Researcher: A protein surface that mixes charged and greasy side chains sets a binder a problem: how to cover the grease without burying an unpaired charge. Here the surface belongs to a bacterial SnoaL-like domain-containing protein, and the binder is a nanobody, numbered sequentially along its chain.

The target is: MKRKEFIRQLLRCVDARDAGTFLAFLSNDVTFRFGNSEAVRGKAEVHTVVDLFFQSIRSLRHDILEQWEQGDASICHGLVTYTRVDSSTLTVPFANIFNFKDELISEYYIFADVSELHKAPQLAHPTK

The starting nanobody is: EVQLVESGGGLVQAGGSLRLSCVASGISLISDHLAWYRQPPGNERDWVATITRKRTEYADSVKGRFTVSRDNAKNTLYLQMNSLEPEDTATYYCWDIFYNIWGQGTLVTVSS

This is the structural model for those sequences.
């Protein structure tokens, strides 16, 4: 129960697009991977890549459908809605796997297909 | 009404020490996860430290110089700051992660 609320609060910080505040949830030696990107290690690297991602969108919102825990592992899944800078939206399923070390997140893996997130405007390219 | 109130800020010479307090009112400060942040003048808030029931994590810039502790009987979080440097000049905030409550901040100025 406490870890489920901890993760909900983490995602509230993410939905506020505050790259600095969610660092308090992580261990100093965190490993972080977003989708198919290379994993990054350490809070400074995570802050940089997350802040760059937040700058590329107007907003996001996570809707958690289910959460599970086993030992030091936590999993959540649901839907994430991104709002692009042109105000269009993309909603995709997501899953997060977290591993805890001493009540902080030491591994944070994000599984979501965001390949459509930064597509060129339809007016600039032939329709699919 | 739930509040966190920081105190203990002030002007200190480089190399000096200062202890900040963060007192909770309106609730018991029982959260397993508390943090210190600081905001240097004209900059974003920076993470300083996180304390859990099992450990404390520190930013590399303060490790070995700052110590976080808490006194649950007094509902208080502390930040002991030693060997202060001008770069430590900032408004310091405490944050209760579970209640998502920030204090008002206390200013620390470290002179050369």
């Amino acid at each position: 129960m406490k870890r489920k609320e901890f993760i909900r609060q983490l995602l509230r910080c993410v939905d506020a697009r505050d790259a600095g505040t969610f660092l308090a949830f992580l261990s100093n030696d965190v490993t972080f991977r977003f989708g198919n990107s290379e994993a990054v290690r350490g809070k400074a690297e995570v802050h940089t890549v997350v802040d760059l991602f937040f700058q590329s969108i107007r907003s996001l919102r996570h809707d958690i459908l289910e959460q599970w825990e086993q030992g030091d592992a936590s999993i959540c899944h649901g839907l994430v809605t991104y709002t692009r800078v042109d105000s269009s939206t993309l909603t995709v399923p997501f899953a997060n796997i977290f591993n805890f070390k001493d009540e902080l997140i030491s591994e944070y893996y994000i599984f979501a297909d965001v390949s459509e997130l930064h597509k060129a405007p339809q007016l600039a390219h032939p329709t699919k | 009404e739930v509040q966190l109130v920081e105190s203990g800020g002030g002007l200190v010479q480089a190399g000096g020490s200062l202890r900040l307090s963060c007192v909770a009112s309106g609730i018991s400060l029982i959260s397993d996860h508390l943090a210190w942040y600081r905001q240097p003048p004209g900059n974003e808030r920076d993470w300083v430290a996180t304390i859990t029931r099992k450990r404390t994590e520190y930013a590399d810039s303060v490790k070995g110089r700052f110590t976080v502790s808490r006194d649950n009987a007094k509902n208080t979080l502390y930040l002991q700051m030693n060997s202060l440097e001008p770069e430590d000049t900032a408004t310091y905030y405490c944050w209760d992660i579970f209640y998502n409550i920030w204090g008002q901040g206390t200013l620390v100025t470290v002179s050369s």

Modeller: None of these binders has been made or tested, so every structure and outcome is computed. The starting nanobody has no reliable pose on the target. It is our first working design, and each step is compared with the working design of the moment.

Researcher: Does T52I, in CDR2, hurt binding?

Modeller: Yes, it is predicted to. Isoleucine trades threonine's hydroxyl for more hydrocarbon, but neither version docks convincingly, so contacts cannot explain the loss. T52 stays.

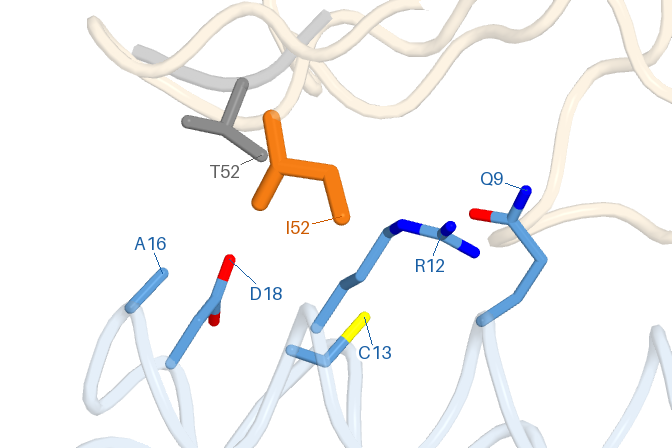
T52I near target Q9, R12, C13, A16 and D18, with the old binder laid onto the new pose; the old side chain is gray, the new one orange and the target blue. Here and below, any dashes link polar atoms that lie close in one sampled model; a bond that most other predictions lack is treated as absent in the text.

Researcher: Is the effect of D32W, in CDR1, positive, negative or null?

Modeller: Negative, in the prediction. A small acid becomes a bulky aromatic, again with no dependable pose to interpret. D32 stays.

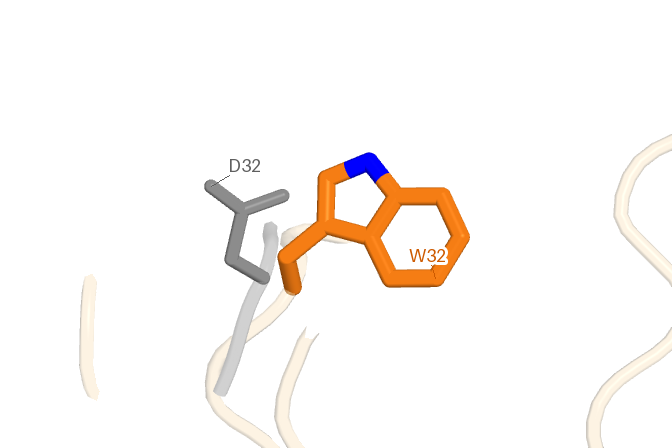
D32W, with the old binder laid onto the new pose and no target residue close enough to draw.

Researcher: How does binding shift, if at all, with R55S in CDR2?

Modeller: Predicted binding shifts upward. A credible pose appears, with S55 against D102 in a target loop. Arginine might seem the natural partner for an aspartate, but the small serine may let the two loops approach more closely. R55S joins the working design.

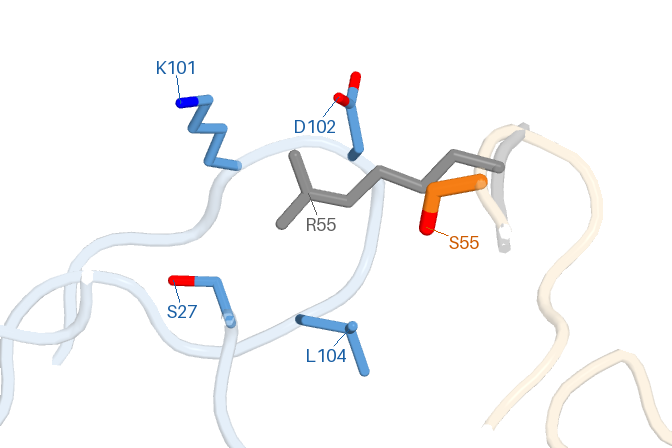
R55S beside target S27, K101, D102 and L104.

Researcher: Does F98D, in CDR3, weaken binding?

Modeller: No, it is expected to help. The phenylalanine lay against target M1 and E5, whereas the aspartate forms a salt bridge with target K2, which plausibly suits this charged end of a helix. Binder I97 also reaches target F6, and binder D32 no longer sits near the like charge of target E103, though binder H33 loses touch with target M1. F98D is carried forward.

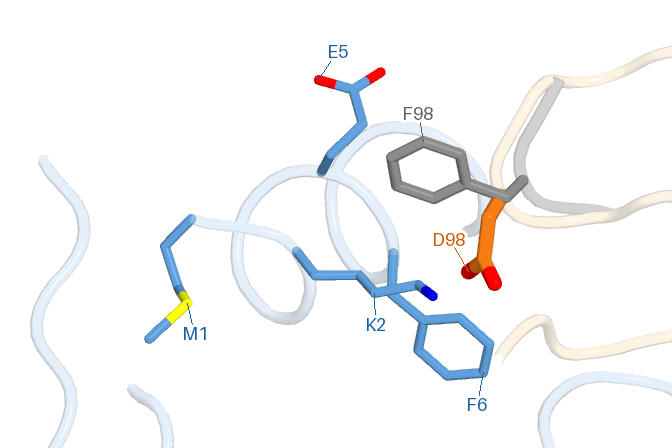
F98D among target M1, K2, E5 and F6.

Researcher: What is the combined effect of T50Q, E57R, W95F and D98S?

Modeller: Strongly negative, by prediction, and the pose becomes unreliable. In CDR2, T50 only grazed the target, but E57 lay on target S27, N28 and L104 and hydrogen-bonded to the N28 backbone. In CDR3, W95 covered target C13, T21, A24 and F25, and D98 paired with target K2. No one replacement can be blamed, and none is kept.

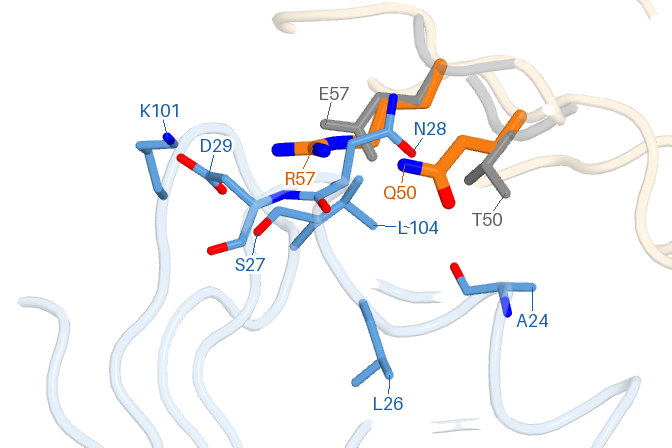
E57R and T50Q laid onto the earlier pose, near target A24, S27, N28 and L104.

Researcher: Which way does binding move with W95H?

Modeller: Far downward in the model. The tryptophan's contacts with target C13, T21, A24 and F25 vanish, and the nanobody takes a different pose, with histidine just brushing target A120. In this design the large ring may help hold the pose. W95 stays.

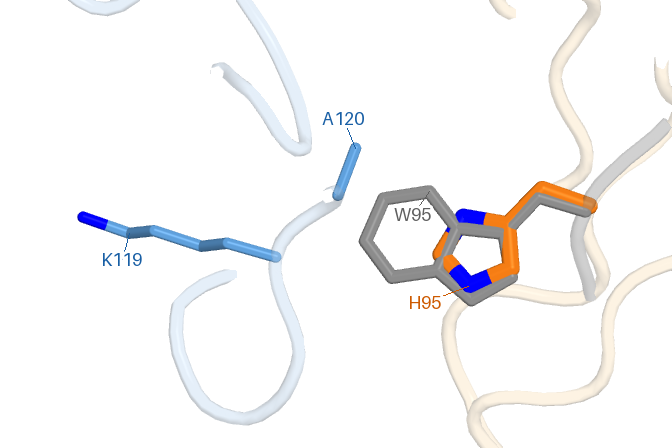
W95H near target K119 and A120, with the old binder laid onto the new pose.

Researcher: Does I97F, in CDR3, hurt?

Modeller: Yes, predicted binding falls sharply. Isoleucine nestled against target F6, A24 and F25, a nonpolar patch formed by helices, and with phenylalanine no trustworthy pose remains. The ring is greasy enough but probably the wrong size or shape. I97 stays.

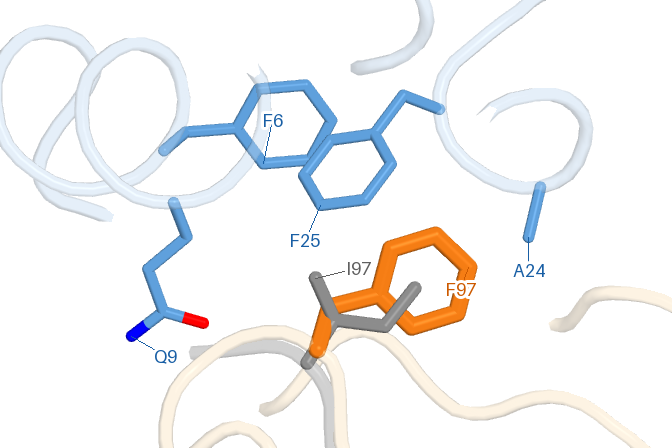
I97F near target F6, Q9, A24 and F25.

Researcher: Are D32S, S55L, Y58F and D98L together positive, negative or null?

Modeller: Heavily negative, as computed. Both binder aspartates formed salt bridges with target K2; now S32 has no lasting contact, and L98 merely rests on target K2 and F6. L55 moves onto target L104, giving up serine's hydrogen bond to the target D102 backbone, while F58 skims target N28 as tyrosine did. Binder T52 and K54 also lose target D102, and binder W102 loses target T21. Grease seems a poor substitute for these polar links, though the replacements cannot be separated. All are dropped.

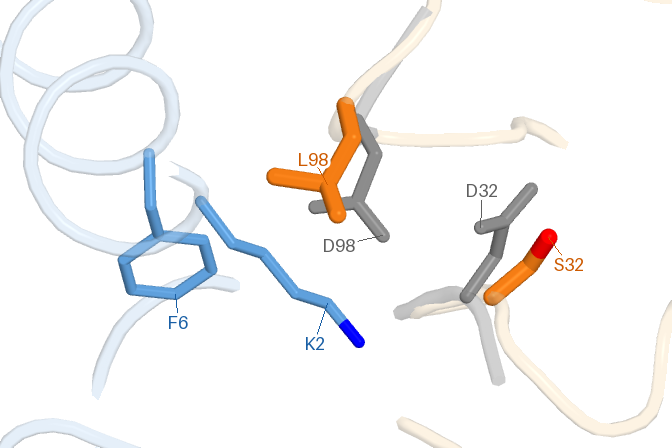
D98L and D32S with target K2 and F6.

Researcher: Can you tell me how binding shifts with S55D?

Modeller: It is predicted to drop steeply, leaving no dependable pose. Serine touched target D102 and hydrogen-bonded to its backbone. Aspartate would put one negative charge beside another, so repulsion is a likely cause. With arginine also faring worse than serine, the position seems to prefer something small and neutral. S55 stays.

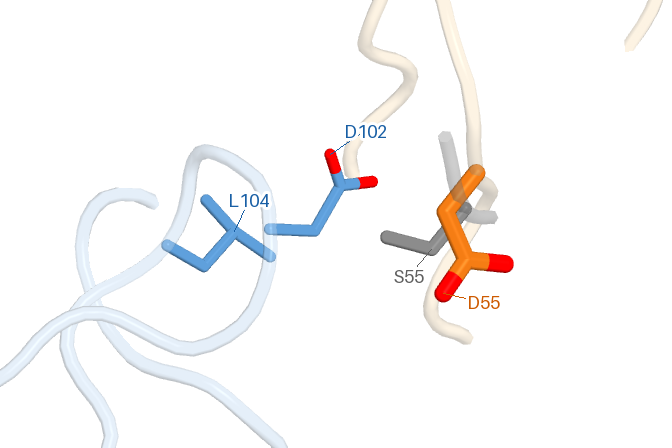
S55D beside target D102 and L104.

Researcher: Does E57G cost any binding?

Modeller: Yes, a great deal in the prediction, and the pose turns uncertain. Glycine has no side chain to lay across target S27, N28 and L104, and it may loosen CDR2 as well. This isolated replacement suggests that E57 matters, and it stays.

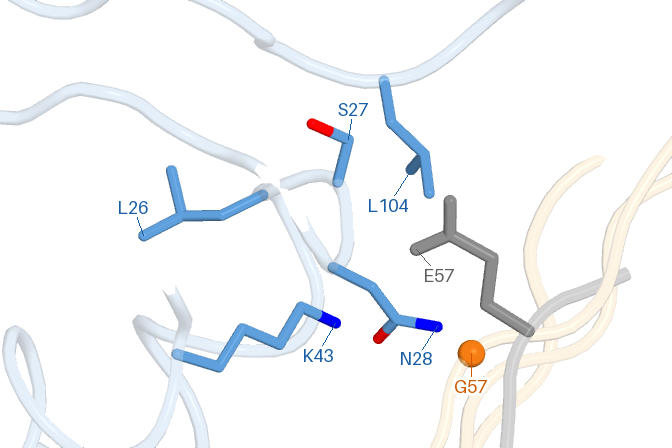
E57G near target L26, S27, N28, K43 and L104.

Researcher: Is the effect of I97V positive, negative or null?

Modeller: Very negative in the model, with no convincing pose. Valine is just one carbon shorter, but may fall short of target F6, A24 and F25. Taken with phenylalanine, this suggests a narrow size preference. I97 stays.

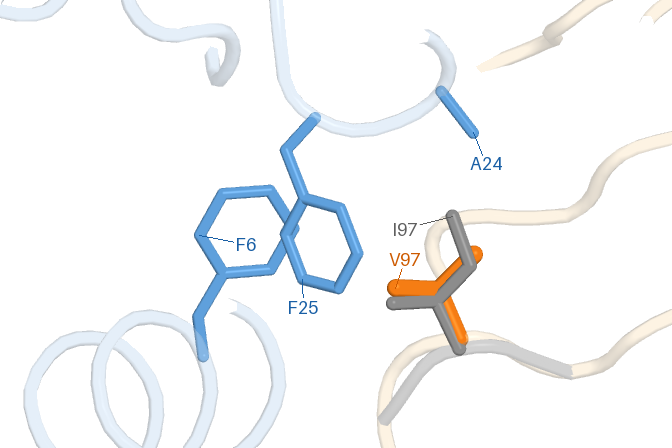
I97V laid onto the earlier pose, near target F6, A24 and F25.

Researcher: How does binding shift with I30S, S31D, Y58L and I97L together?

Modeller: Upward, by prediction. In CDR1, position 30 has no stable contact either way, and position 31 loses a backbone hydrogen bond to target K2. L58 gains one to target N28, which tyrosine only skimmed. L97, the same size as isoleucine, keeps target A24 and F25 but loses F6. These mixed changes don't single out a cause. All four enter the working design.

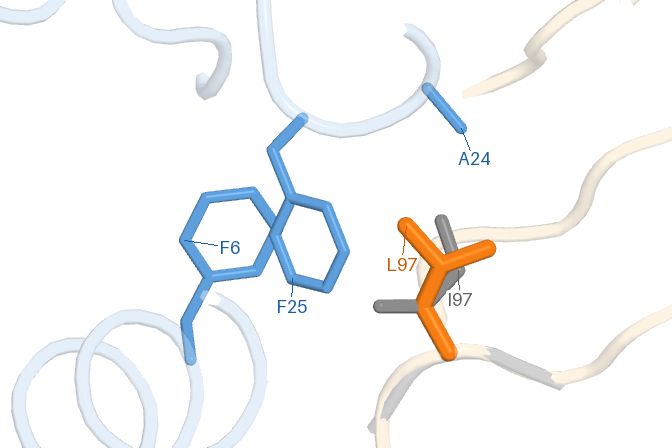
I97L with target F6, A24 and F25.

Researcher: Do R53L, S55P, L58F and Y99W together hurt binding?

Modeller: Yes, the predicted loss is large, and no reliable pose survives. Leucine cannot reproduce the salt bridge from R53 in CDR2 to target E103. Proline constrains the backbone where S55 hydrogen-bonded to target D102. L58 had its backbone bond to target N28, while Y99 in CDR3 hardly met target Q9. Disruption of CDR2 is plausible but not isolated. None is kept.

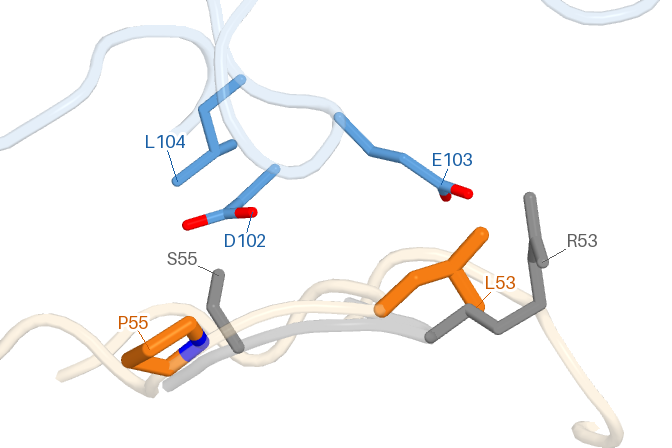
R53L and S55P laid onto the earlier pose, near target D102, E103 and L104.

Researcher: What is the effect of S55K, E57W, L97I and Y99Q?

Modeller: Strongly negative, as modelled, again without a credible pose. Lysine puts a long side chain where serine met target D102, and tryptophan removes the glutamate that hydrogen-bonded to target N28. Isoleucine has fitted at 97 before, and Y99 made little contact, so the first two are the likelier suspects. The working design is unchanged.

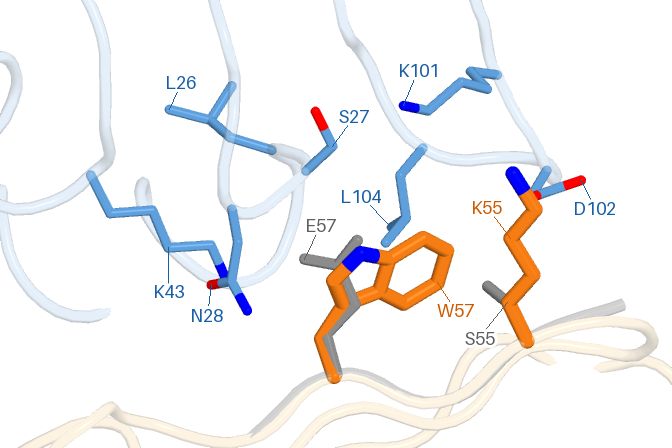
E57W and S55K laid onto the earlier pose, near target S27, N28, K43, D102 and L104.

Researcher: Does binding shift at all with S28D, in CDR1?

Modeller: Predicted binding hardly moves. Neither side chain holds a contact with the target, so the added charge has no evident partner. S28 stays.

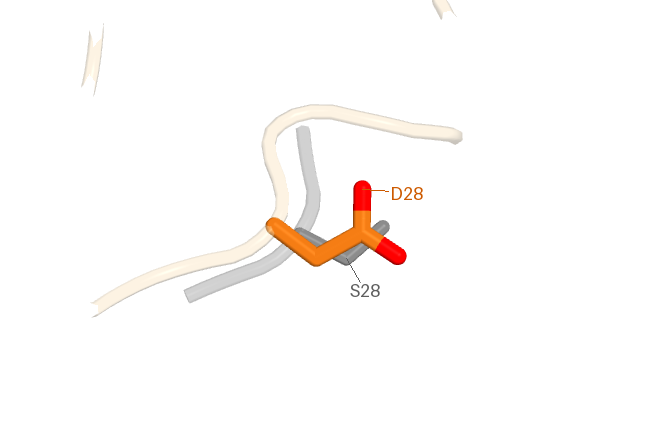
S28D, with no target residue close enough to draw.

Researcher: Does W95H hurt binding in the present working design?

Modeller: No, here it is predicted to help. Histidine only brushes target T21, giving up the tryptophan's broad contact, and binder Y37 loses hydrogen bonds to the backbone of target G20 and T21. However, binder E57 gains a salt bridge with target K43, and binder L97 reaches target F6. The smaller ring may let the nanobody settle differently. The same replacement was very damaging before I30S, S31D, Y58L and I97L, so its effect depends on the surrounding sequence. W95H is carried forward.

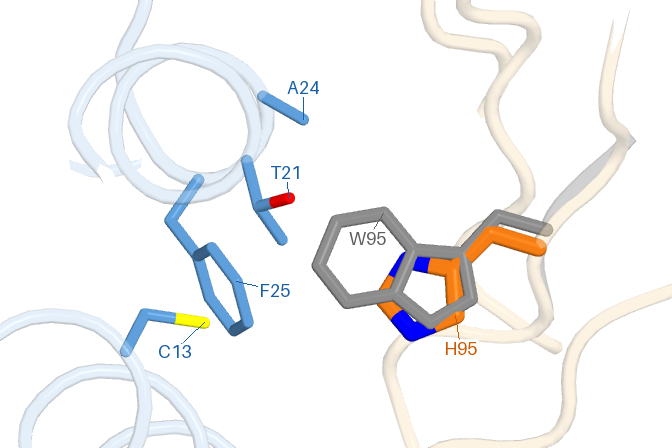
W95H near target C13, T21, A24 and F25.

Researcher: Is Y99R positive, negative or null?

Modeller: Essentially null in the prediction. Tyrosine only grazed target Q9, and arginine finds no consistent partner, so this position seems peripheral. Y99 stays.

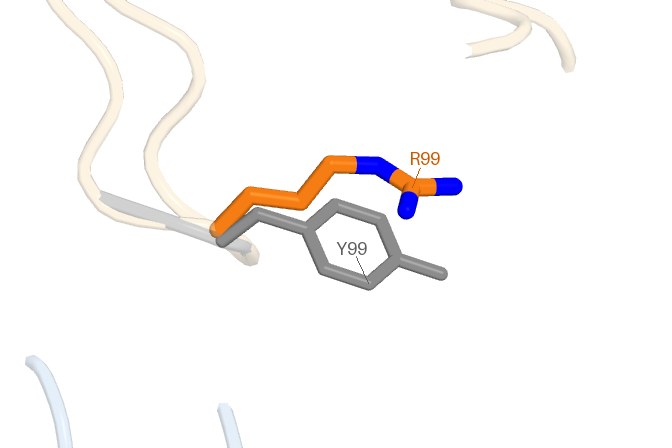
Y99R, with no target residue close enough to draw.

Researcher: How does binding shift with L58Y, H95W, L97I and D98E?

Modeller: It is expected to stay about level. Y58 keeps the backbone bond to target N28, and I97 covers the same patch as leucine. W95 regains target C13, A24 and F25, and binder Y37 recovers its hydrogen bonds. E98 still touches target K2 but trades the salt bridge for a backbone hydrogen bond to target Q9. Binder D31, T50 and E57 lose links to target K2, L104 and K43, respectively. Gains and losses may cancel, and the working design stands.

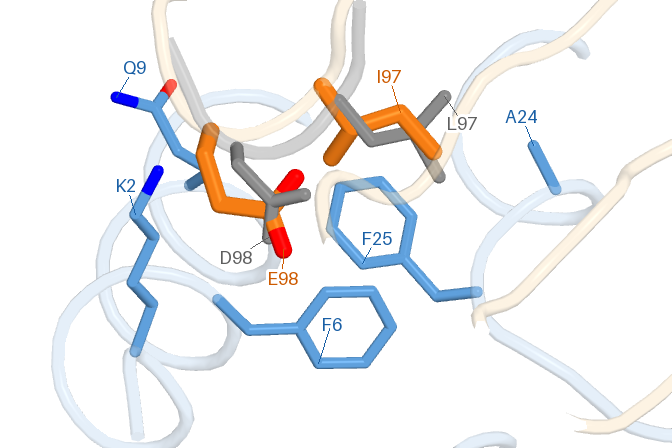
L97I and D98E with target K2, F6, Q9, A24 and F25.

Researcher: Which design comes out best overall?

Modeller: The one carrying I30S, S31D, R55S, Y58L, W95H, I97L and F98D. It is predicted to bind far better than the start, with a confidently modelled interface.

Its sequence is: EVQLVESGGGLVQAGGSLRLSCVASGISLSDDHLAWYRQPPGNERDWVATITRKSTELADSVKGRFTVSRDNAKNTLYLQMNSLEPEDTATYYCHDLDYNIWGQGTLVTVSS

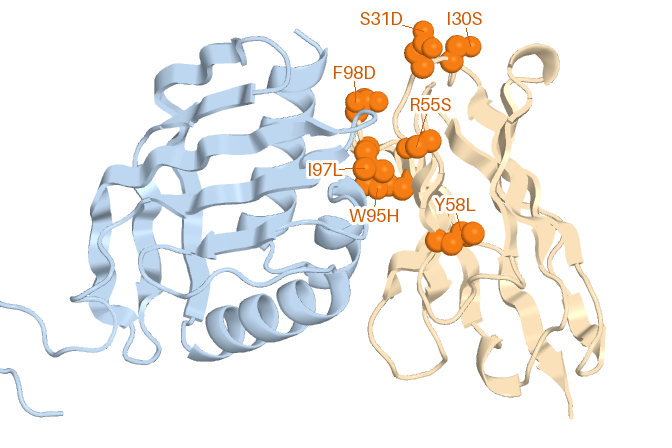
The final complex, with the target pale blue, the binder pale orange and side chains that differ from the start as orange spheres.

Researcher: So what does this target want from a binder?

Modeller: The predictions favor a closely fitted nonpolar contact with polar partners around it. Target F6, A24 and F25 take leucine or isoleucine at binder position 97. Target K2 pairs with aspartates at binder 32 and 98. Along target D102, E103 and L104, CDR2 supplies a small neutral serine at 55, a hydrogen bond from T52 and a positive charge from R53, with H33 of CDR1 alongside. Binder E57 spans target S27, N28 and K43.

The binder's framework also takes part, although no step probes it: Y37, W47 and W102 lie along the helix bearing target T21 and A24, and R45 pairs with target D18. Position 95 can hold tryptophan or histidine depending on the rest of the sequence, while 28 and 99 look tolerant.

The predictions argue against valine or phenylalanine at 97, an acid or a long side chain at 55, and removing the glutamate at 57. Less directly, they also discourage stripping away the acids that face target K2.